# Substitutions in a nanobody designed against a RelE/StbE family toxin

Target, a bacterial type II toxin-antitoxin mRNA interferase of the RelE/StbE family: MFQIRFLEKANHQLKKLEKNKTYKIQFKAVVKALAYLEQNPKHPSLKTHRYSGFSFVKKQVFEAYAQNHTSGAYRIFWYYGENNTIVIISITAHP

Starting nanobody: QVQLQESGGGLVQPGGSLRLSCAASGTTVSISLMGWYRQAPGKERELVASISKRGIILYAESVEGRFTISRDNVKNTLYLQMNSLKPEDTAMYYCRDFLRSSWGQGTQVTVSS

Predicted structure:
Amino acid sequence: MFQIRFLEKANHQLKKLEKNKTYKIQFKAVVKALAYLEQNPKHPSLKTHRYSGFSFVKKQVFEAYAQNHTSGAYRIFWYYGENNTIVIISITAHP
Amino acid sequence: QVQLQESGGGLVQPGGSLRLSCAASGTTVSISLMGWYRQAPGKERELVASISKRGIILYAESVEGRFTISRDNVKNTLYLQMNSLKPEDTAMYYCRDFLRSSWGQGTQVTVSS
Repeated sequence: MFQIRFLEKANHQLKKLEKNKTYKIQFKAVVKALAYLEQNPKHPSLKTHRYSGFSFVKKQVFEAYAQNHTSGAYRIFWYYGENNTIVIISITAHP
Repeated sequence: QVQLQESGGGLVQPGGSLRLSCAASGTTVSISLMGWYRQAPGKERELVASISKRGIILYAESVEGRFTISRDNVKNTLYLQMNSLKPEDTAMYYCRDFLRSSWGQGTQVTVSS
């Protein structure tokens, strides 16, 4: 089981998403996806795959989906950190 | 610096009820993204319920309608009311401050006849 850590941008994005009442379903989906990430980044619902953006990150970046049953899914961008850690770079509807 | 202490677990028959408590220090429950997780033997730890600063609540499908997450801001305590308990609910239950990656030591819930 991984520890989740948030970069400052991702922390801000999660709090901002929580503030917007219109996006309650998307916020719940993100929380659920974060819980899946720490359990198993290969969980099928995440559709985890390599991502080539965020050039300031010198490790392989991955993209995971926060699936829901409504409009487009939010994306979670992350990389493997040290000591069994997943580091969240960004949480957004559009890269 | 965050300390979370779970209590209220025990042995209960199917259909019974338990109320779990999580006393927190070093974090403020009312302004944090807080959650309950559980881990059954041989399984991965899973999210059971969460509550956000603004009161947005998420339940796992397996517990929706039976479990209720709540908090007491005066006591700085998170709760999980568990009703209609099933053998499948047998697990170690953990309280968590989601953004700080802080966990309690857990409280055992055992549902058996």

The site centers on a helical face of the target, running from Glu18 and Lys19 through Phe27 and Val31 to Glu38, and extends to its N-terminal strand. The binder's CDR2 lies against Glu18, Lys19 and the stretch from Lys24 to Lys32. Its framework meets target Met1, Ala35, Glu38 and Gln39, while CDR3 reaches Ile4, Phe6, Val31 and Glu38.

Residues are numbered sequentially along each chain, without an antibody numbering scheme. All structures are predicted, and every change in binding is a model's assessment of them, not a measurement. Each mutant is made from, and compared with, the best design so far, called the incumbent.

## 1. Lys53Ile

The Lys53Ile mutant scores below the starting design, which remains the incumbent. The CDR2 lysine only grazes target Glu18, yet with isoleucine the model cannot place the binder reliably. A branched, nonpolar side chain may suit this charged edge of the site poorly, although so light a contact does not settle the cause.

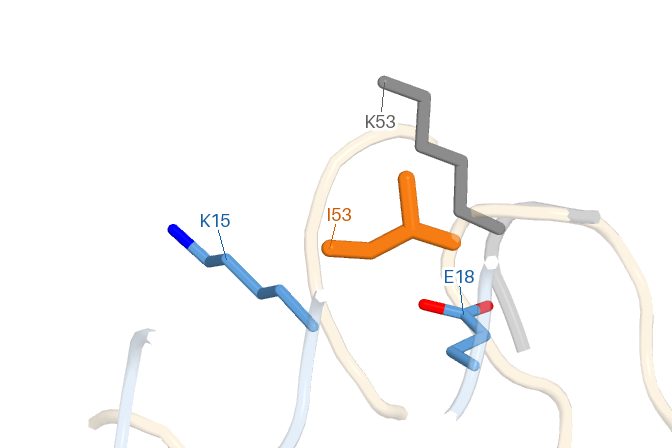
Lys53Ile near target Lys15 and Glu18, with the old side chain gray, the new one orange and target residues blue. In every panel, a dashed line is a polar contact in that particular model; the description keeps to bonds found in a majority of the models.

## 2. Phe98Met

Phe98Met in CDR3 outperforms the incumbent in silico and is carried forward. The phenylalanine rests against target Val31, whereas methionine only brushes it. Closer contact therefore does not explain the gain; a flexible hydrophobic chain may simply be easier to accommodate beside the helix than a rigid ring.

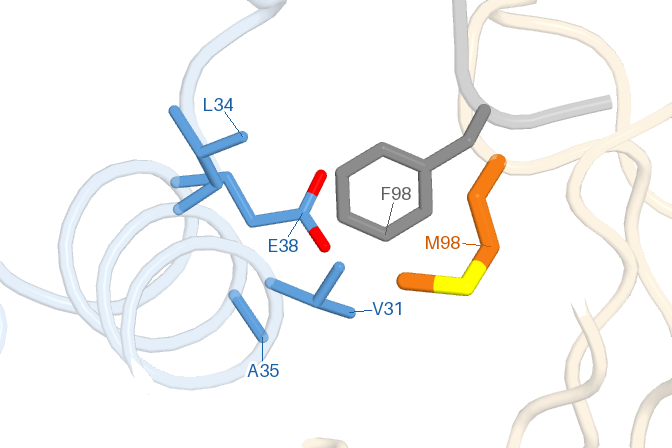
Phe98Met with target Val31, Leu34, Ala35 and Glu38.

## 3. Ser50Glu

With Ser50Glu, the binder scores far below the incumbent. Ser50 of CDR2 sits at the margin of target Val31, and the mutant has no dependable docked arrangement. Glutamate probably brings too much bulk and charge to a hydrophobic surface that offers it no partner.

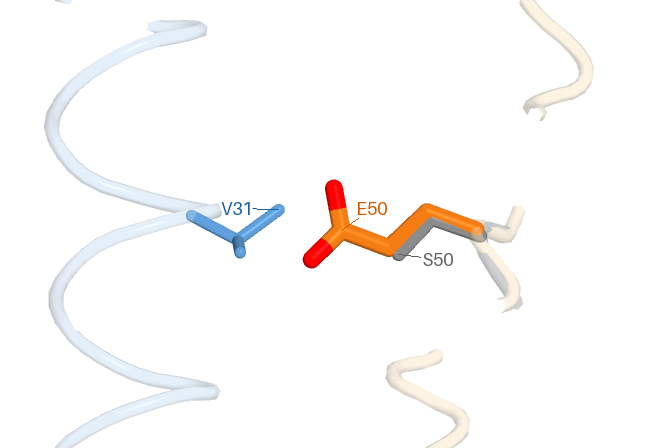
Ser50Glu laid onto the earlier design's pose, beside target Val31.

## 4. Ser52Gly, Leu58Tyr and Ser101Arg

Together, Ser52Gly, Leu58Tyr and Ser101Arg underperform by a wide margin in silico. In the incumbent, Ser52 hydrogen-bonds to target Glu18 and touches Phe27, Leu58 covers target Val31 and Lys32, and Ser101 hydrogen-bonds to target Gln3. The mutant removes one small side chain and enlarges two others, and its placement becomes uncertain. No single substitution can be blamed.

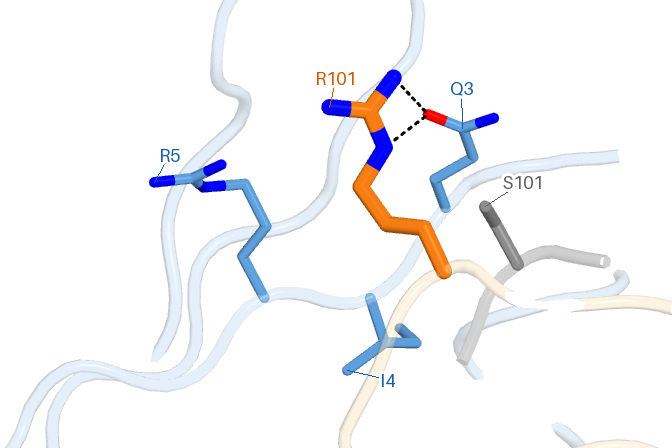
Ser101Arg with target Gln3, Ile4 and Arg5.

## 5. Leu33Ser, Arg54Lys and Ile56Thr

The mutant carrying Leu33Ser, Arg54Lys and Ile56Thr scores far below the incumbent. Leu33 of CDR1 ordinarily leans on target Val31, Arg54 lies along target Glu18 and Lys19, and Ile56 nestles among target Lys24, Phe27 and Lys28. No reliable complex emerges. Replacing two hydrophobic contacts with small polar residues is a plausible cause, but the effects are not separated.

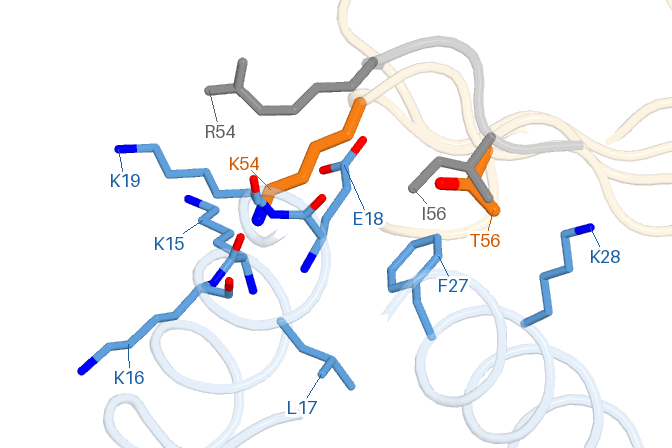
Arg54Lys and Ile56Thr laid onto the earlier design's pose, near target Glu18, Lys19, Phe27 and Lys28.

## 6. Ser52Asn, Leu58Phe and Leu99Pro

Combining Ser52Asn, Leu58Phe and Leu99Pro gives a binder that heavily underperforms in silico. The original residues meet target Glu18 and Phe27, Val31 and Lys32, and Phe6, respectively, while the mutant's binding mode is unresolved. Asparagine and phenylalanine add bulk against the helical face, and proline constrains the CDR3 backbone, so any of them could contribute.

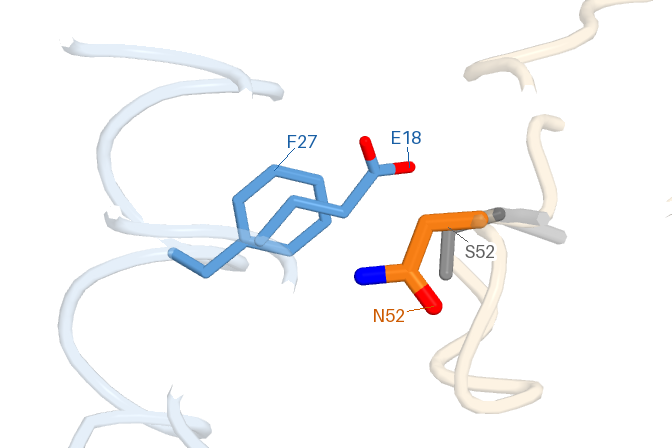
Ser52Asn with target Glu18 and Phe27.

## 7. Ser50Arg

Ser50Arg scores far below the incumbent. The serine's faint contact with target Val31 gives way to a complex the model cannot define with confidence. Since glutamate fares similarly, the sign of the charge is unlikely to be the issue. The position probably has little room for a long, charged side chain.

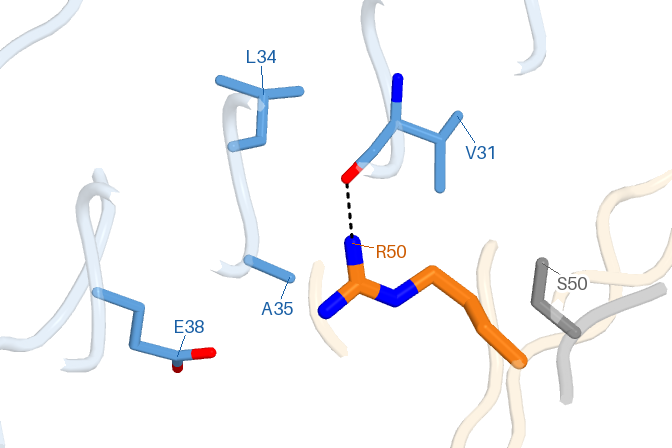
Ser50Arg with target Val31, Leu34, Ala35 and Glu38.

## 8. Leu58Arg, Arg96Tyr and Met98Phe

Leu58Arg, Arg96Tyr and Met98Phe jointly leave the binder scoring far below the incumbent, and its orientation on the target is uncertain. Arginine replaces the leucine covering target Val31 and Lys32, potentially bringing like charges together. Tyrosine cannot reproduce the salt bridge from Arg96 to target Glu38, and position 98, beside target Val31, reverts to the less favored ring. Their individual costs are unknown.

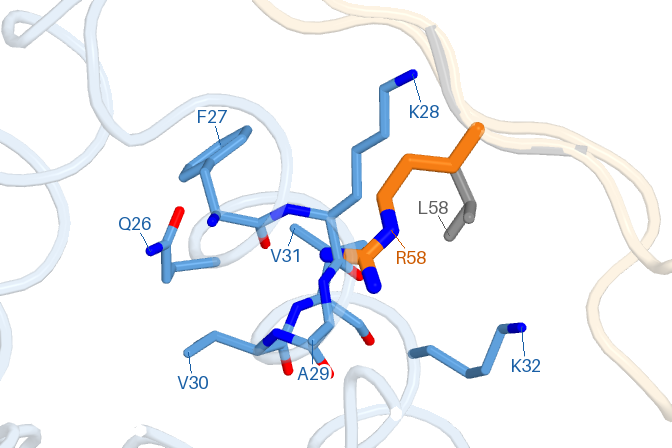
Leu58Arg laid onto the earlier design's pose, near target Lys28, Val31 and Lys32.

## 9. Ile56Leu

Ile56Leu underperforms the incumbent by a large margin in silico. Leucine contacts the same target residues as isoleucine, namely Lys24, Phe27 and Lys28, and binder Arg45 even gains a backbone hydrogen bond with target Gln39. These contacts do not account for the loss. Isoleucine's branching close to the backbone may fit the site or support the loop better.

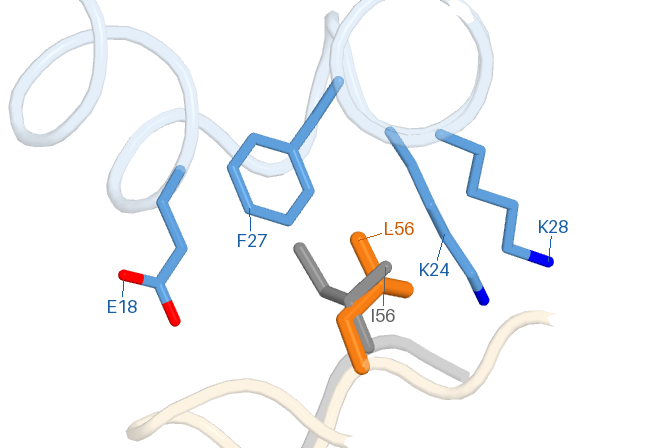
Ile56Leu with target Glu18, Lys24, Phe27 and Lys28.

## 10. Arg54Glu

The Arg54Glu mutant scores above the incumbent and replaces it. Both residues make a backbone hydrogen bond with target Glu18 and lie against Glu18 and Lys19. With the contacts unchanged, charge is the likely explanation: the starting arginine sits close to the positive Lys19, and glutamate would turn that repulsion into attraction.

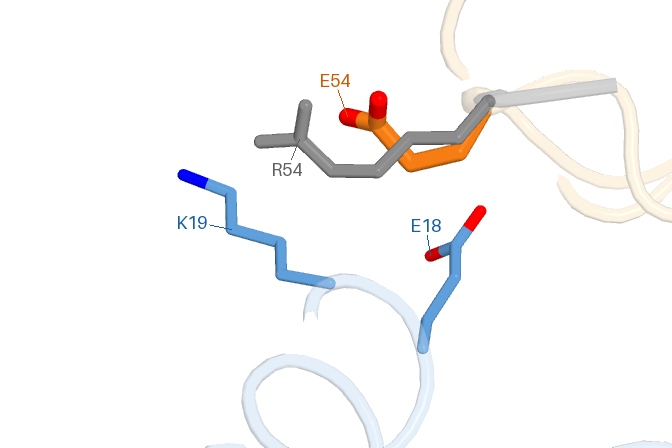
Arg54Glu with target Glu18 and Lys19.

## 11. Ser32Thr

Ser32Thr scores about level with the incumbent and is not adopted. Neither side chain at this CDR1 position touches the target consistently, so the added methyl group has little to act on. Elsewhere, a hydrogen bond between binder Glu44 and target Gln39 disappears without evident cost.

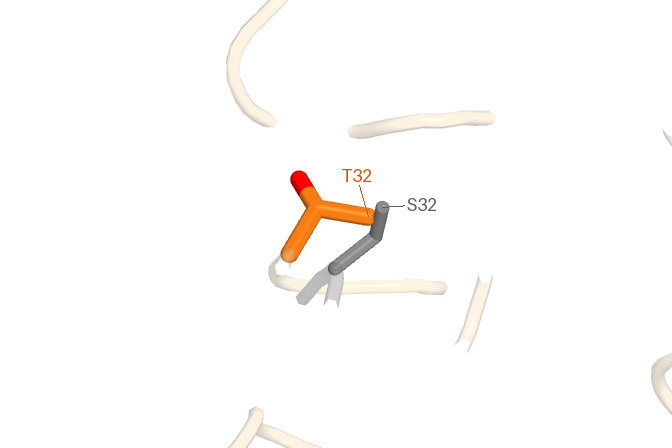
Ser32Thr, with no target residue close enough to draw.

## 12. Arg96Gln

In silico, Arg96Gln outperforms the incumbent, and it is retained. The salt bridge to target Glu38 becomes a hydrogen bond. Binder Tyr37 also gains contact with target Ala35, and binder Ser101 gains hydrogen bonds to Glu38 and the Ile4 backbone. The shorter glutamine may let its neighbors settle closer, more than repaying the lost charge pair.

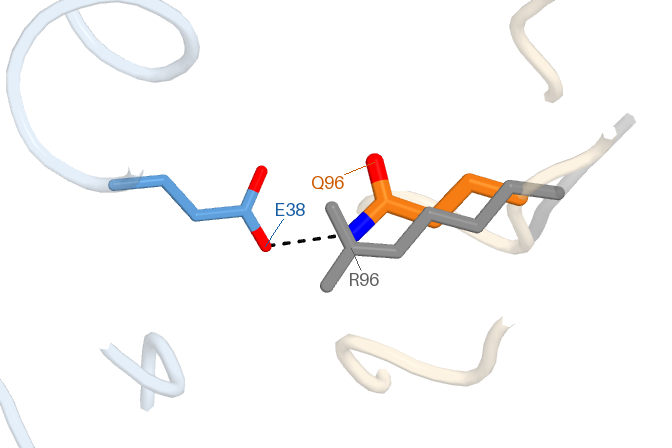
Arg96Gln with target Glu38.

## 13. Leu58Glu

Leu58Glu scores far below the incumbent. Leucine spans target Val31 and Lys32, whereas the glutamate mutant cannot be docked with confidence. Although nearby lysines might seem to invite an acid, the result suggests that fitting a nonpolar side chain against Val31 and the hydrocarbon stem of Lys32 matters more.

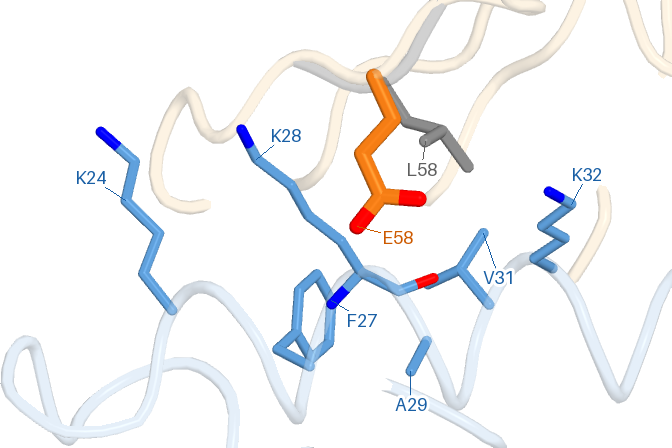
Leu58Glu laid onto the earlier design's pose, near target Phe27, Lys28, Val31 and Lys32.

## 14. Val29Ile

The Val29Ile mutant performs much like the incumbent in silico and is set aside. This CDR1 position makes no lasting contact with the target as either valine or isoleucine, consistent with a conservative change away from the interface.

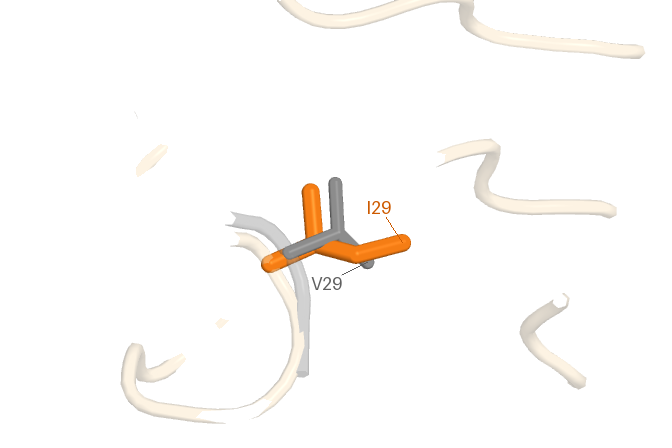
Val29Ile, with no target residue near enough to show.

## 15. Ser50Val, Ser52Thr and Leu99Phe

Introducing Ser50Val, Ser52Thr and Leu99Phe makes the binder underperform severely in silico. The incumbent's residues adjoin target Val31, Glu18 and Phe27, and Phe6, respectively; the mutant yields no trustworthy arrangement. Every substitution adds volume at the interface, which suggests crowding without showing where it arises.

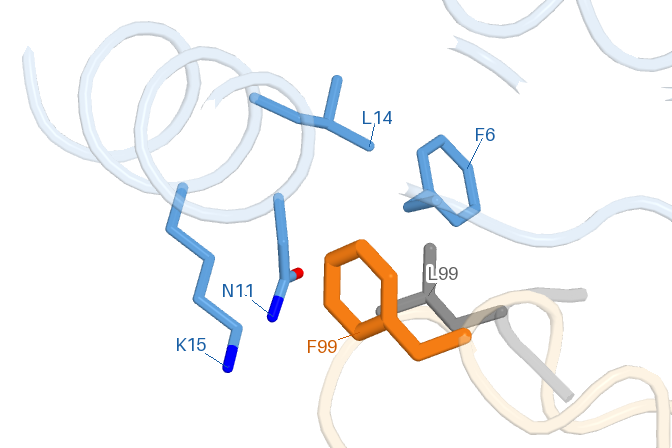
Leu99Phe with target Phe6, Asn11, Leu14 and Lys15.

## 16. Lys53Ala, Ile57Leu and Gln96Arg

The combination of Lys53Ala, Ile57Leu and Gln96Arg scores below the incumbent. Ala53 keeps the backbone hydrogen bond that Lys53 now makes with target Glu18, and Leu57 forms one with target Lys28, which isoleucine only skims. Arg96 restores the salt bridge to target Glu38, but binder Tyr37, Met98 and Ser101 lose their respective contacts with Ala35, Val31 and Glu38. This partly reverses the gains of mutant 12, making arginine the likeliest, though unproven, cause.

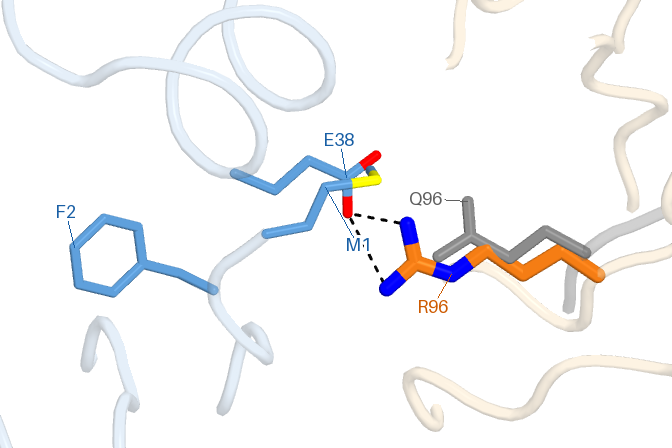
Gln96Arg with target Met1, Phe2 and Glu38.

## 17. Ile31Glu, Ser32Thr and Lys53Ala

Ile31Glu, Ser32Thr and Lys53Ala together score above the incumbent, and all are carried forward. Binder positions 31 and 32 have no persistent target contact before or after, and Ala53 preserves the backbone hydrogen bond with target Glu18. The contacts thus leave the gain unexplained. A more negative binder may complement this lysine-rich face, but no substitution can be credited individually; Ser32Thr alone made little difference.

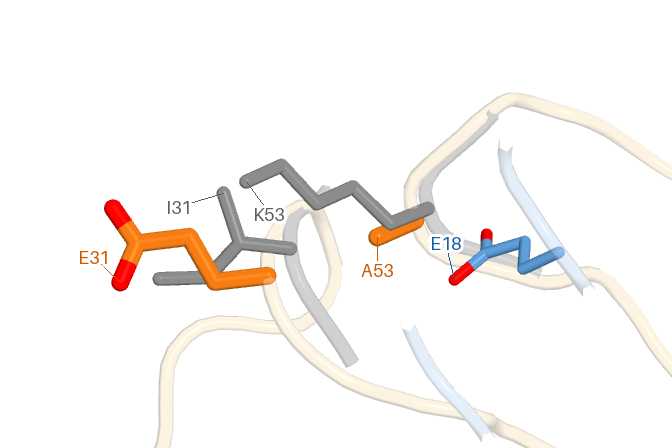
Lys53Ala and Ile31Glu, with target Glu18.

## 18. Ser52Gly

Ser52Gly scores on a par with the incumbent, which stays in place. Glycine gives up the serine's hydrogen bond to target Glu18 and its contact with Phe27, remaining only marginally near Glu18. Binder Ile56 gains a backbone hydrogen bond with Glu18, which may compensate. This suggests that mutant 4 suffered mainly from its other substitutions, although the background differs.

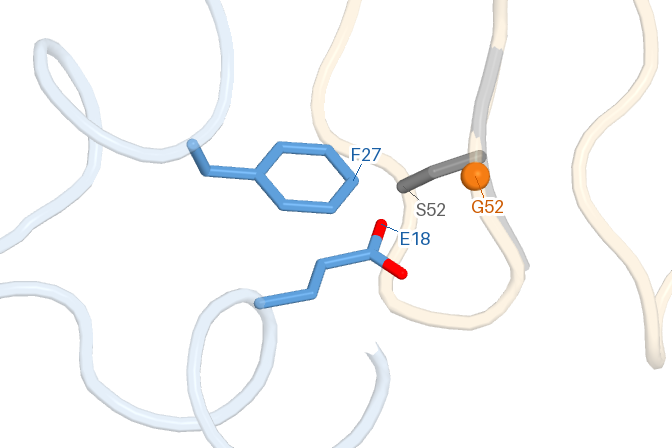
Ser52Gly with target Glu18 and Phe27.

## The final design

The best design overall is mutant 17: QVQLQESGGGLVQPGGSLRLSCAASGTTVSETLMGWYRQAPGKERELVASISAEGIILYAESVEGRFTISRDNVKNTLYLQMNSLKPEDTAMYYCQDMLRSSWGQGTQVTVSS

It carries Ile31Glu, Ser32Thr, Lys53Ala, Arg54Glu, Arg96Gln and Phe98Met, and scores far above the starting nanobody. Its interface is predicted with confidence and includes a salt bridge between binder Glu54 and target Lys19.

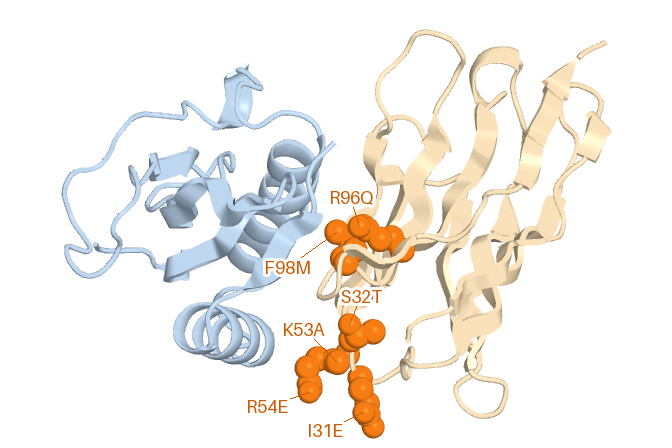
The final complex, with the target pale blue, the binder pale orange and side chains that differ from the start as orange spheres.

## What the target wants from a binder

The predictions favor a closely fitted hydrophobic center over target Phe27, Val31 and Ala35, supplied by binder Leu33, Leu47, Ile56 and Leu58. Isoleucine is strongly preferred to leucine at 56, and leucine to glutamate at 58. At 98, methionine is preferred to phenylalanine despite making little contact. Binder Leu99 against target Phe6, Ser101 along the N-terminal strand, and Arg45 and Trp103 against Met1 extend the interface, though none was varied alone.

Around this center, the model favors an acid at binder position 54, facing target Lys19, and a neutral glutamine at 96, which joins Tyr37 in hydrogen-bonding to target Glu38. Target Glu18 is held largely through CDR2 backbone hydrogen bonds, and small side chains suffice there: serine or glycine at 52, and alanine at 53.

The predictions argue against long, charged residues at binder position 50, isoleucine at 53, and arginine at 54 or 96. Enlarging several contact residues at once also fares poorly, while conservative changes at 29 and 32 offer little on their own.